# Fitting an antibody Fv to a DUF2190 family protein

Exposed β-strands pose a mixed chemical problem: their backbone needs hydrogen-bond partners, while their side chains put greasy and charged groups close together. The site here combined strands and loops of a DUF2190 family protein from Chromobacteriaceae. All structures were modelled, so read every effect on binding as a prediction.

Target sequence: MRNYKSTGATLTQVATAVTASGDPVLNGNLFSVAQHAAAIGDPLSSTTLGVYELPKDAAAVFTLGEEVWFDPAAKTCGEKAAGKHLIGTAFAAAANGSTSVDVRLNGTSTTVAA

Starting Fv: VH: QVQLVQSGAEVKKPGSSVKVSCKASGGVSSFFPLSWVRQAPGQGLEWMGWIIISSGATNYAQKFQGRVIITADESSNTAYMELNSLKSEDTAVYYCAKKPGGFYLEGLDGEGGDFFIWGQGTMVTVSS VL: DIVLTQTPLSLPVSLGDQASISCRSSQSLLITFGLSNLHWYLQKPGQSPKLLIYKATIRQSGVPDRFSGSGSGTDFTLKISRVEAEDLGVYFCSQTSKSGRLTFGAGTKLELK

In silico complex, binder last:
């Protein structure tokens, strides 16, 4: 197979913001997690699959398996609302007041809530 | 390289205030809590509160509620801790401490092996 | 609030001894994949704490293999198989709650007899 490039689990993109290792990165409908720090304009390697602790809207509440919606303005995970991107499912419960949620990334293009 | 660098030592009189800075550099995430922790001479570590630099959200230990103000400057990835109405028992080394990013079970877990990084500490001496 | 209770508070040793330090949590520290959110630090005089073990069992890069962490949930142990002079100091266990609050054990001073 001569047109195979990669599994698609990782990618290199150009950083559009100052980025730290583990930061959420959204490029169009492609959600990923940064594998390292990058300055604006630098190459950034990121991953689209796996289970990651991601920043959470403190008021959001999740149970295991619940959909996780990413707010691109706040850069936090929360419950479904207009403009948020579906990125995966909660891999453990996350209570009101928690600063993070464990998310299993779905690894597909995101769906944007209406 | 991931670092937390704090401002220098301070000598203060009772009743005054102190403001300590902590600059994060080398790829430290601004989306997770940065904590302030103090250690009086010969004593254990005492958590004071945290800030999420990206949002300005804070959470304070009950003991310090009303006396501590934690702020941030997102553009410089710097946090500040101000402690008011200083008393001699506030003499301590003040640390900032933070995990550099989120917890990773698959993918990046090995790269976030340092779960907490600590600033070098800032000695604050309160004496008349 | 989560309370971490360390025992002993002082541990006199000879060089080459095995040392064992206990940390008990008032609440379970279990997180995803059977890991526990409990960490061990060494603090030498005049220095900030340095991470030894994170998530109860995982040795930080650069930490000698004579250090090992064990335990899960509420009961945790740090072991040093052969104490060396550079291992002397105060050892702390620490945890971060889901709301980001940190708590610390009172510390165990590892010192020469």
């Amino acid at each position: 197979m001569r047109n195979y490039k990669s599994t698609g689990a990782t990618l290199t993109q150009v950083a559009t913001a100052v980025t730290a290792s583990g930061d959420p990165v959204l490029n169009g409908n492609l959600f990923s997690v940064a594998q390292h720090a990058a300055a604006i304009g630098d190459p950034l390697s990121s991953t689209t699959l796996g289970v990651y602790e991601l920043p959470k809207d403190a008021a959001a509440v999740f149970t295991l398996g619940e959909e996780v919606w990413f707010d691109p303005a706040a850069k936090t995970c929360g419950e479904k609302a207009a403009g948020k991107h579906l990125i995966g499912t909660a891999f453990a419960a996350a209570a009101n007041g928690s600063t993070s949620v464990d998310v299993r990334l779905n690894g597909t293009s995101t769906t944007v809530a209406a | 390289q991931v670092q937390l660098v704090q401002s220098g030592a301070e000598v203060k009189k009772p009743g005054s205030s102190v403001k300590v800075s902590c600059k994060a550099s080398g790829g430290v995430s601004s989306f997770f809590p940065l904590s302030w922790v103090r250690q009086a001479p010969g004593q254990g570590l005492e958590w004071m509160g945290w800030i999420i630099i990206s949002s300005g959200a804070t959470n304070y230990a009950q003991k310090f509620q009303g006396r501590v103000i934690i702020t941030a400057d997102e553009s410089s990835n710097t946090a500040y801790m101000e402690l008011n109405s200083l008393k001699s028992e506030d003499t301590a080394v003040y640390y900032c401490a933070k995990k550099p990013g989120g917890f990773y079970l698959e993918g990046l877990d090995g790269e976030g092996g340092d779960f907490f990084i600590w600033g070098q500490g800032t000695m604050v001496t309160v004496s008349s | 609030d989560i309370v971490l209770t360390q025992t002993p508070l002082s541990l006199p040793v000879s060089l080459g001894d095995q040392a064992s330090i206990s940390c008990r949590s008032s609440q379970s520290l279990l997180i995803t994949f059977g890991l526990s959110n409990l960490h061990w630090y060494l603090q030498k005089p005049g220095q900030s704490p340095k991470l030894l073990i994170y998530k109860a069992t995982i040795r930080q890069s650069g930490v000698p293999d004579r250090f090992s962490g064990s335990g899960s949930g509420t009961d945790f142990t740090l072991k040093i198989s052969r104490v060396e002079a550079e291992d002397l100091g105060v050892y702390f266990c620490s945890q971060t709650s889901k709301s980001g609050r940190l708590t610390f054990g009172a510390g165990t001073k590892l010192e020469l007899k």

Numbering runs sequentially along each chain. Binder residues are marked VH or VL, and unmarked residues belong to the target. Each round was compared with the reference, the best design up to that point.

## Round 1: VH Y104N and VH L105F

In CDR-H3, VH Y104 lay against Y52 and VH L105 against V51. With both changed, the modelled interaction got stronger, and this became the reference. VH N104 still met Y52, while VH F105 touched V51, Y52 and D102 and formed a backbone hydrogen bond with V51. The broader ring probably covered the strand better, though neither change was tested alone.

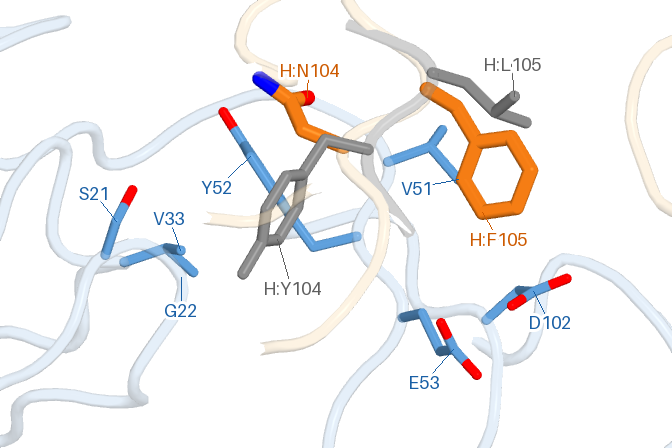
VH Y104N and VH L105F near V51, Y52 and D102, with old side chains gray, new ones orange and target residues blue. Throughout, dashed lines are the polar contacts of just the one model drawn; the text follows the consensus of the predictions, so the two can differ.

## Round 2: VH K99L and VH F103W

VH K99 formed a salt bridge with E53, and the VH F103 backbone hydrogen-bonded to the same residue. The modelled interaction became far weaker, so the pair was dropped. No reliable binding pose emerged. Leucine cannot balance a carboxylate, and tryptophan may have crowded the strand.

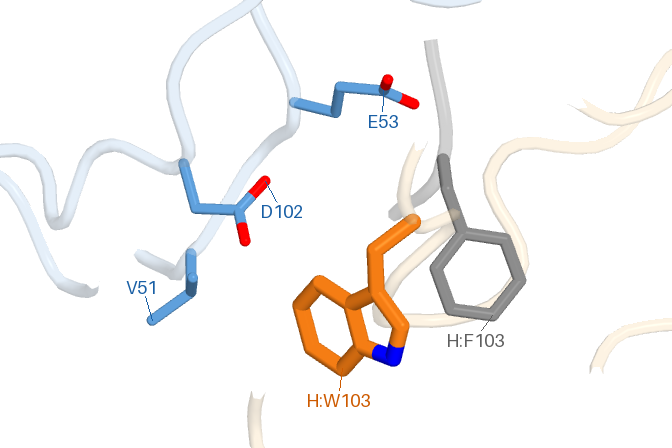
VH F103W overlaid on the reference pose, near V51, E53 and D102.

## Round 3: VH E106F and VL T32F

VH E106 touched G50, while VL T32 in CDR-L1 met F91 and hydrogen-bonded to D102. A much weaker modelled interaction ruled out this pair. The new rings reached V51 and F91 respectively, but the D102 bond vanished, as did a bond from VH F103 to E53. Added grease apparently could not replace that polar pairing.

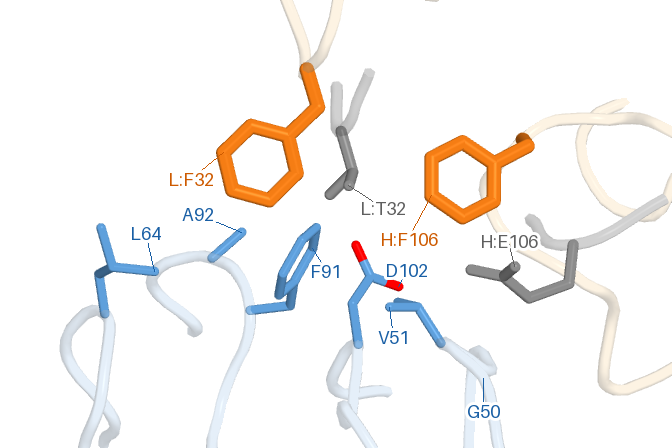
VH E106F and VL T32F near G50, V51, F91 and D102.

## Round 4: VL F33L and VL S99G

VL F33 spanned V51 and F91, and VL S99 in CDR-L3 grazed the G97–T99 loop. The modelled interaction was essentially unchanged, and the reference stayed. Leucine kept only F91, while glycine remained marginal, suggesting that this V51 contact was dispensable.

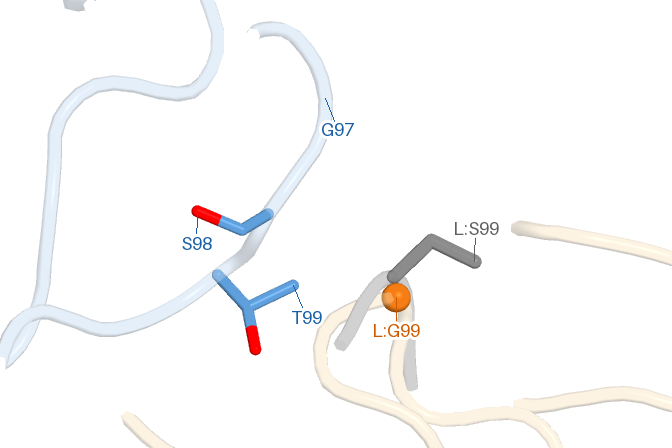
VL S99G beside G97, S98 and T99.

## Round 5: VH N104A and VH L108I

VH N104 touched Y52, whereas VH L108 had no lasting contact. These changes strengthened the modelled interaction and were kept. Alanine still met Y52. VH I108 reached T10 and Q35 and hydrogen-bonded to Y52 through its backbone, and VH E106 moved from G50 to pair its backbone with V51. The loop seemed to settle more closely along the strand.

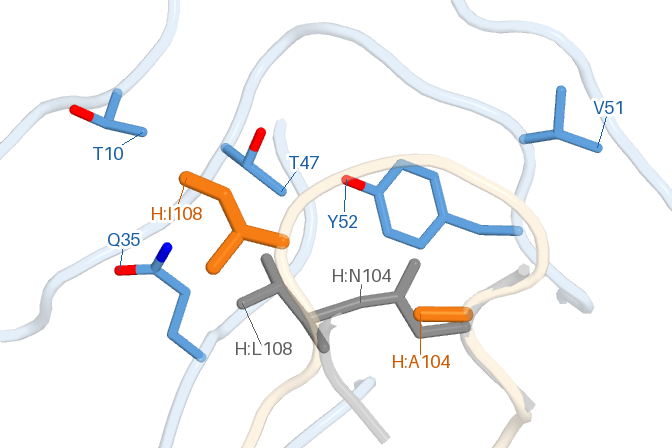
VH N104A and VH L108I near T10, Q35, V51 and Y52.

## Round 6: VH A104S and VH E106Q

VH A104 rested on Y52, and VH E106 held V51 through packing and backbone pairing. The modelled interaction weakened, and neither change was kept. Serine retained Y52, but glutamine lay against G50 and Y52 without the V51 bond, and VH I108 lost Q35. Even conservative changes could apparently unseat this loop.

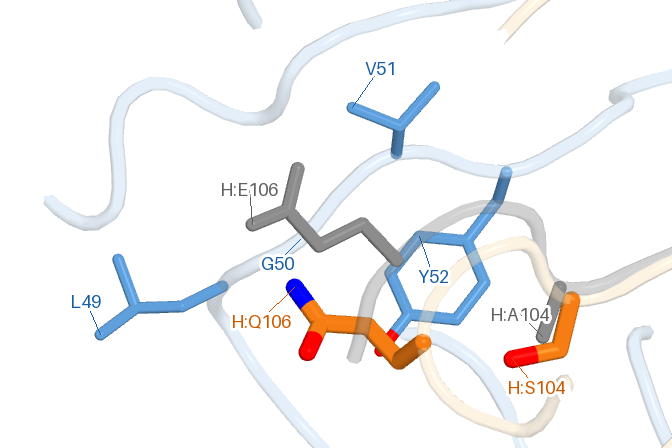
VH A104S and VH E106Q near G50, V51 and Y52.

## Round 7: VH F32L and VH F103Y

VH F32 in CDR-H1 covered E53, L54 and P55, while VH F103 made backbone bonds to E53. This pair left the modelled interaction far weaker and was discarded. Leucine only brushed P55, tyrosine lost the E53 bonds, and VH E106 no longer paired with V51. Lost ring coverage or a poorly accommodated hydroxyl could have been responsible.

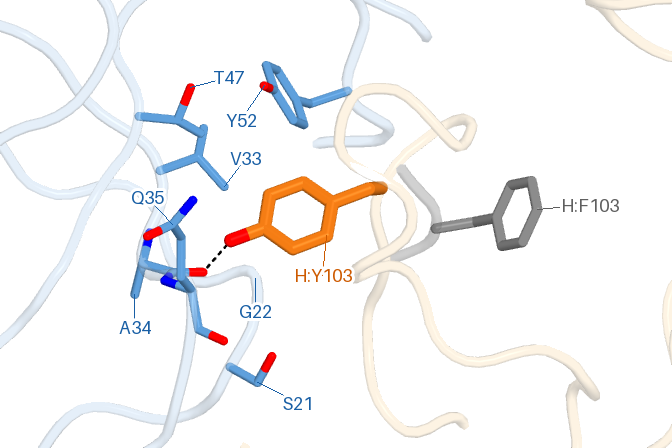
VH F103Y near S21, Q35 and Y52.

## Round 8: VH F32M and VH G112N

VH F32 again started on E53, L54 and P55, and VH G112 in CDR-H3 skimmed S21. The reference stood, as the modelled interaction weakened sharply. Methionine found no stable contact, asparagine stayed peripheral, and VH I108 lost Q35. Together with round 7, this suggested that the patch preferred a flat ring to a flexible hydrophobic chain.

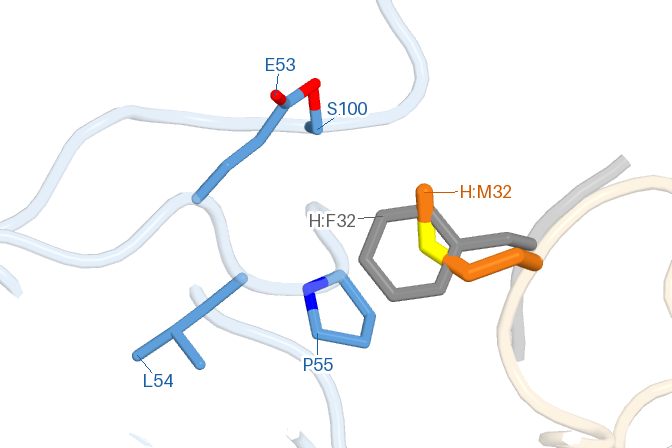
VH F32M near E53, L54 and P55.

## Round 9: VH G101N and VL S99H

VH G101 in CDR-H3 hardly reached S21, and VL S99 only skirted the G97–T99 loop. The modelled interaction came out weaker, so both were retained as they were. Asparagine had gained contact with S21, histidine with G97 and VH I108 with Y52, but VH E106 stopped packing against V51. That loss may have outweighed the gains.

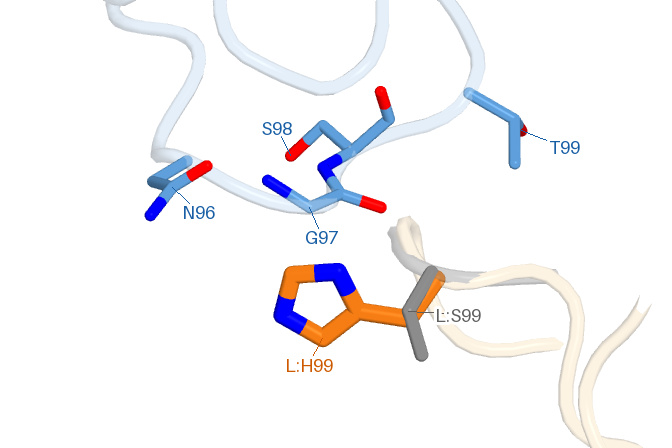
VL S99H beside G97, S98 and T99.

## Round 10: VH V28M and VH F105V

VH V28 in CDR-H1 brushed A20, while VH F105 covered V51, Y52, E53 and D102. The result was a weaker modelled interaction, and the reference held. Methionine remained marginal. Valine kept its packing and backbone bond with V51 but lost the rest, and VL T32 left F91. Valine was probably too small to span the surface.

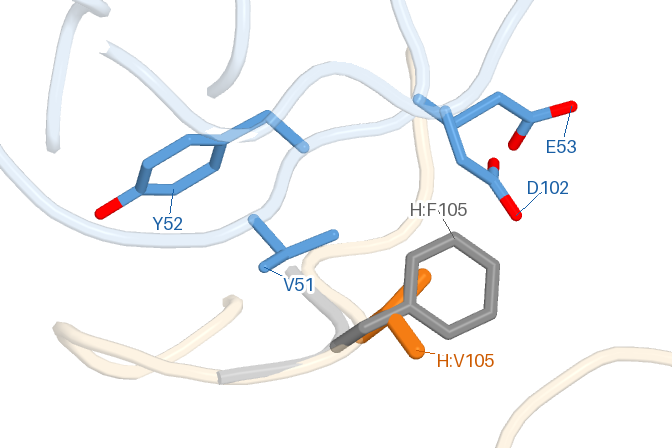
VH F105V near V51, Y52, E53 and D102.

## Round 11: VH G101R and VL S99T

VH G101 and VL S99 still made only glancing contact with S21 and the G97–T99 loop, respectively. The modelled interaction grew stronger, giving a new reference. Arginine lay against S21 and threonine against G97, with nothing lost elsewhere. Round 9 had reached the same partners, so leaving the central contacts intact may have made the difference.

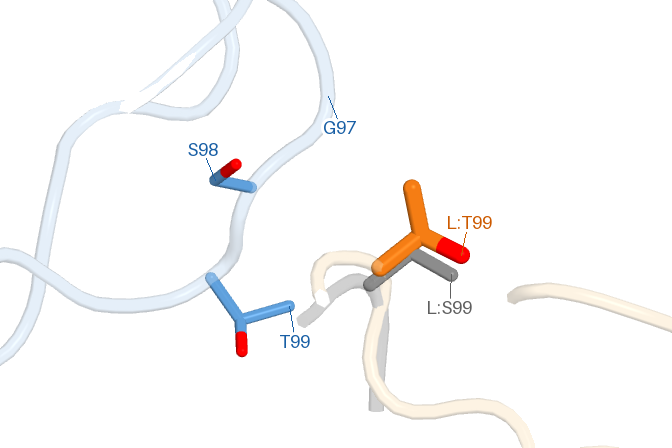
VL S99T beside G97, S98 and T99.

## Round 12: VH E111G and VL F33W

VH E111 in CDR-H3 paired its backbone with Q35 and touched H36, while VL F33 bridged V51 and F91. The modelled interaction got much weaker, and both changes were rejected. Glycine lost its hold, tryptophan kept only F91, and the bonds from VH E106 to V51 and VH I108 to Y52 disappeared. Glycine may have loosened the loop, or tryptophan may have displaced it.

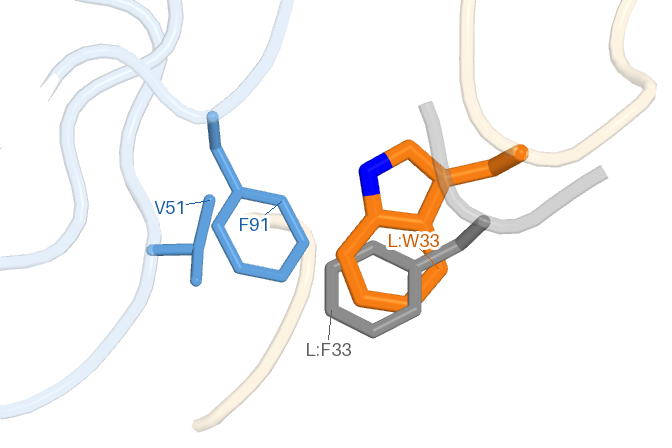
VL F33W near V51 and F91.

## Round 13: VH F31W and VH G107I

VH F31 in CDR-H1 sat against D23, P55 and K75, and VH G107 in CDR-H3 grazed L49, G50 and Y52. A large weakening of the modelled interaction left the reference in place. The pose shifted: tryptophan added P24 and F70, and VH E74 formed a salt bridge with K75, but isoleucine found no steady partner. VH K99 and VH F103 lost their bonds to E53, probably the greater cost.

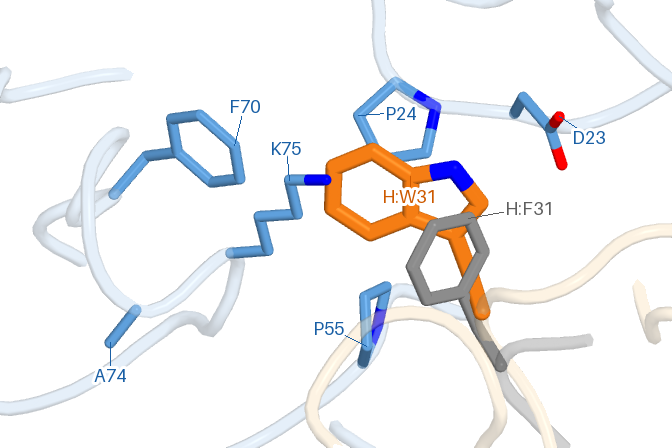
VH F31W near D23, P24, P55, F70 and K75.

## Round 14: VH F105N and VL T32I

VH F105 stretched from V51 across Y52 and E53 to D102, and VL T32 touched F91 and hydrogen-bonded to D102. Here the modelled interaction became far weaker, and the pair was set aside. The variant could not be placed reliably. Losing both the ring and the hydroxyl likely left this patch poorly matched.

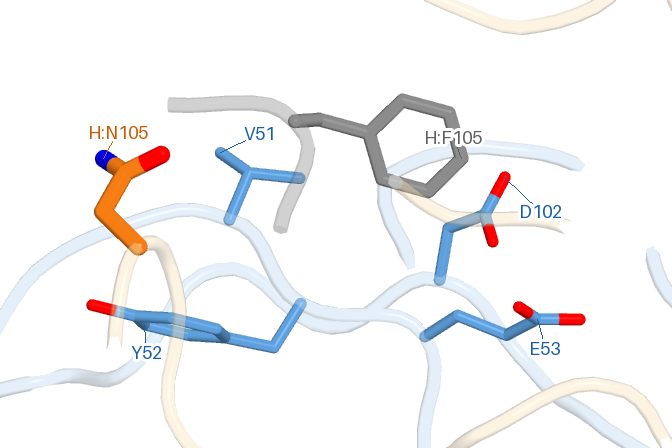
VH F105N overlaid on the reference pose, near V51, Y52, E53 and D102.

## The resulting design

The best design came from round 11 and carried VH G101R, VH Y104A, VH L105F, VH L108I and VL S99T. Its modelled interaction was far stronger than the starting design's, with a confidently predicted interface.

Final Fv: VH: QVQLVQSGAEVKKPGSSVKVSCKASGGVSSFFPLSWVRQAPGQGLEWMGWIIISSGATNYAQKFQGRVIITADESSNTAYMELNSLKSEDTAVYYCAKKPRGFAFEGIDGEGGDFFIWGQGTMVTVSS VL: DIVLTQTPLSLPVSLGDQASISCRSSQSLLITFGLSNLHWYLQKPGQSPKLLIYKATIRQSGVPDRFSGSGSGTDFTLKISRVEAEDLGVYFCSQTSKTGRLTFGAGTKLELK

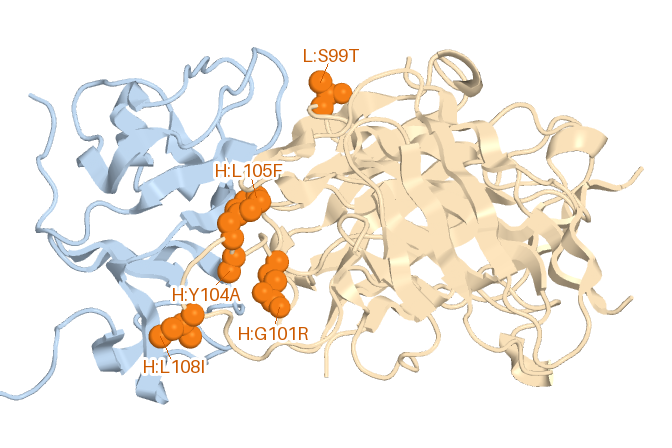
The final complex, with the target pale blue, the binder pale orange and side chains differing from the start as orange spheres.

## What this target wants

Changes always came in pairs, so single-position preferences remain inferences. The predictions favored backbone pairing with V51 and E53 through VH F103, VH F105 and VH E106, supported by VH I108 at Y52 and VH E111 at Q35. They favored phenylalanine at VH 32 and VH 105 for coverage, a positive charge at VH 99 facing E53, and a small hydroxyl-bearing side chain at VL 32 facing D102. Alanine sufficed at VH 104, while VH R101 and VL T99 suited the rim together.

The predictions argued against enlarging VH F31, VH F103 or VL F33, shrinking VH F32 or VH F105, and above all gaining peripheral contacts at the expense of the V51–E53 strand.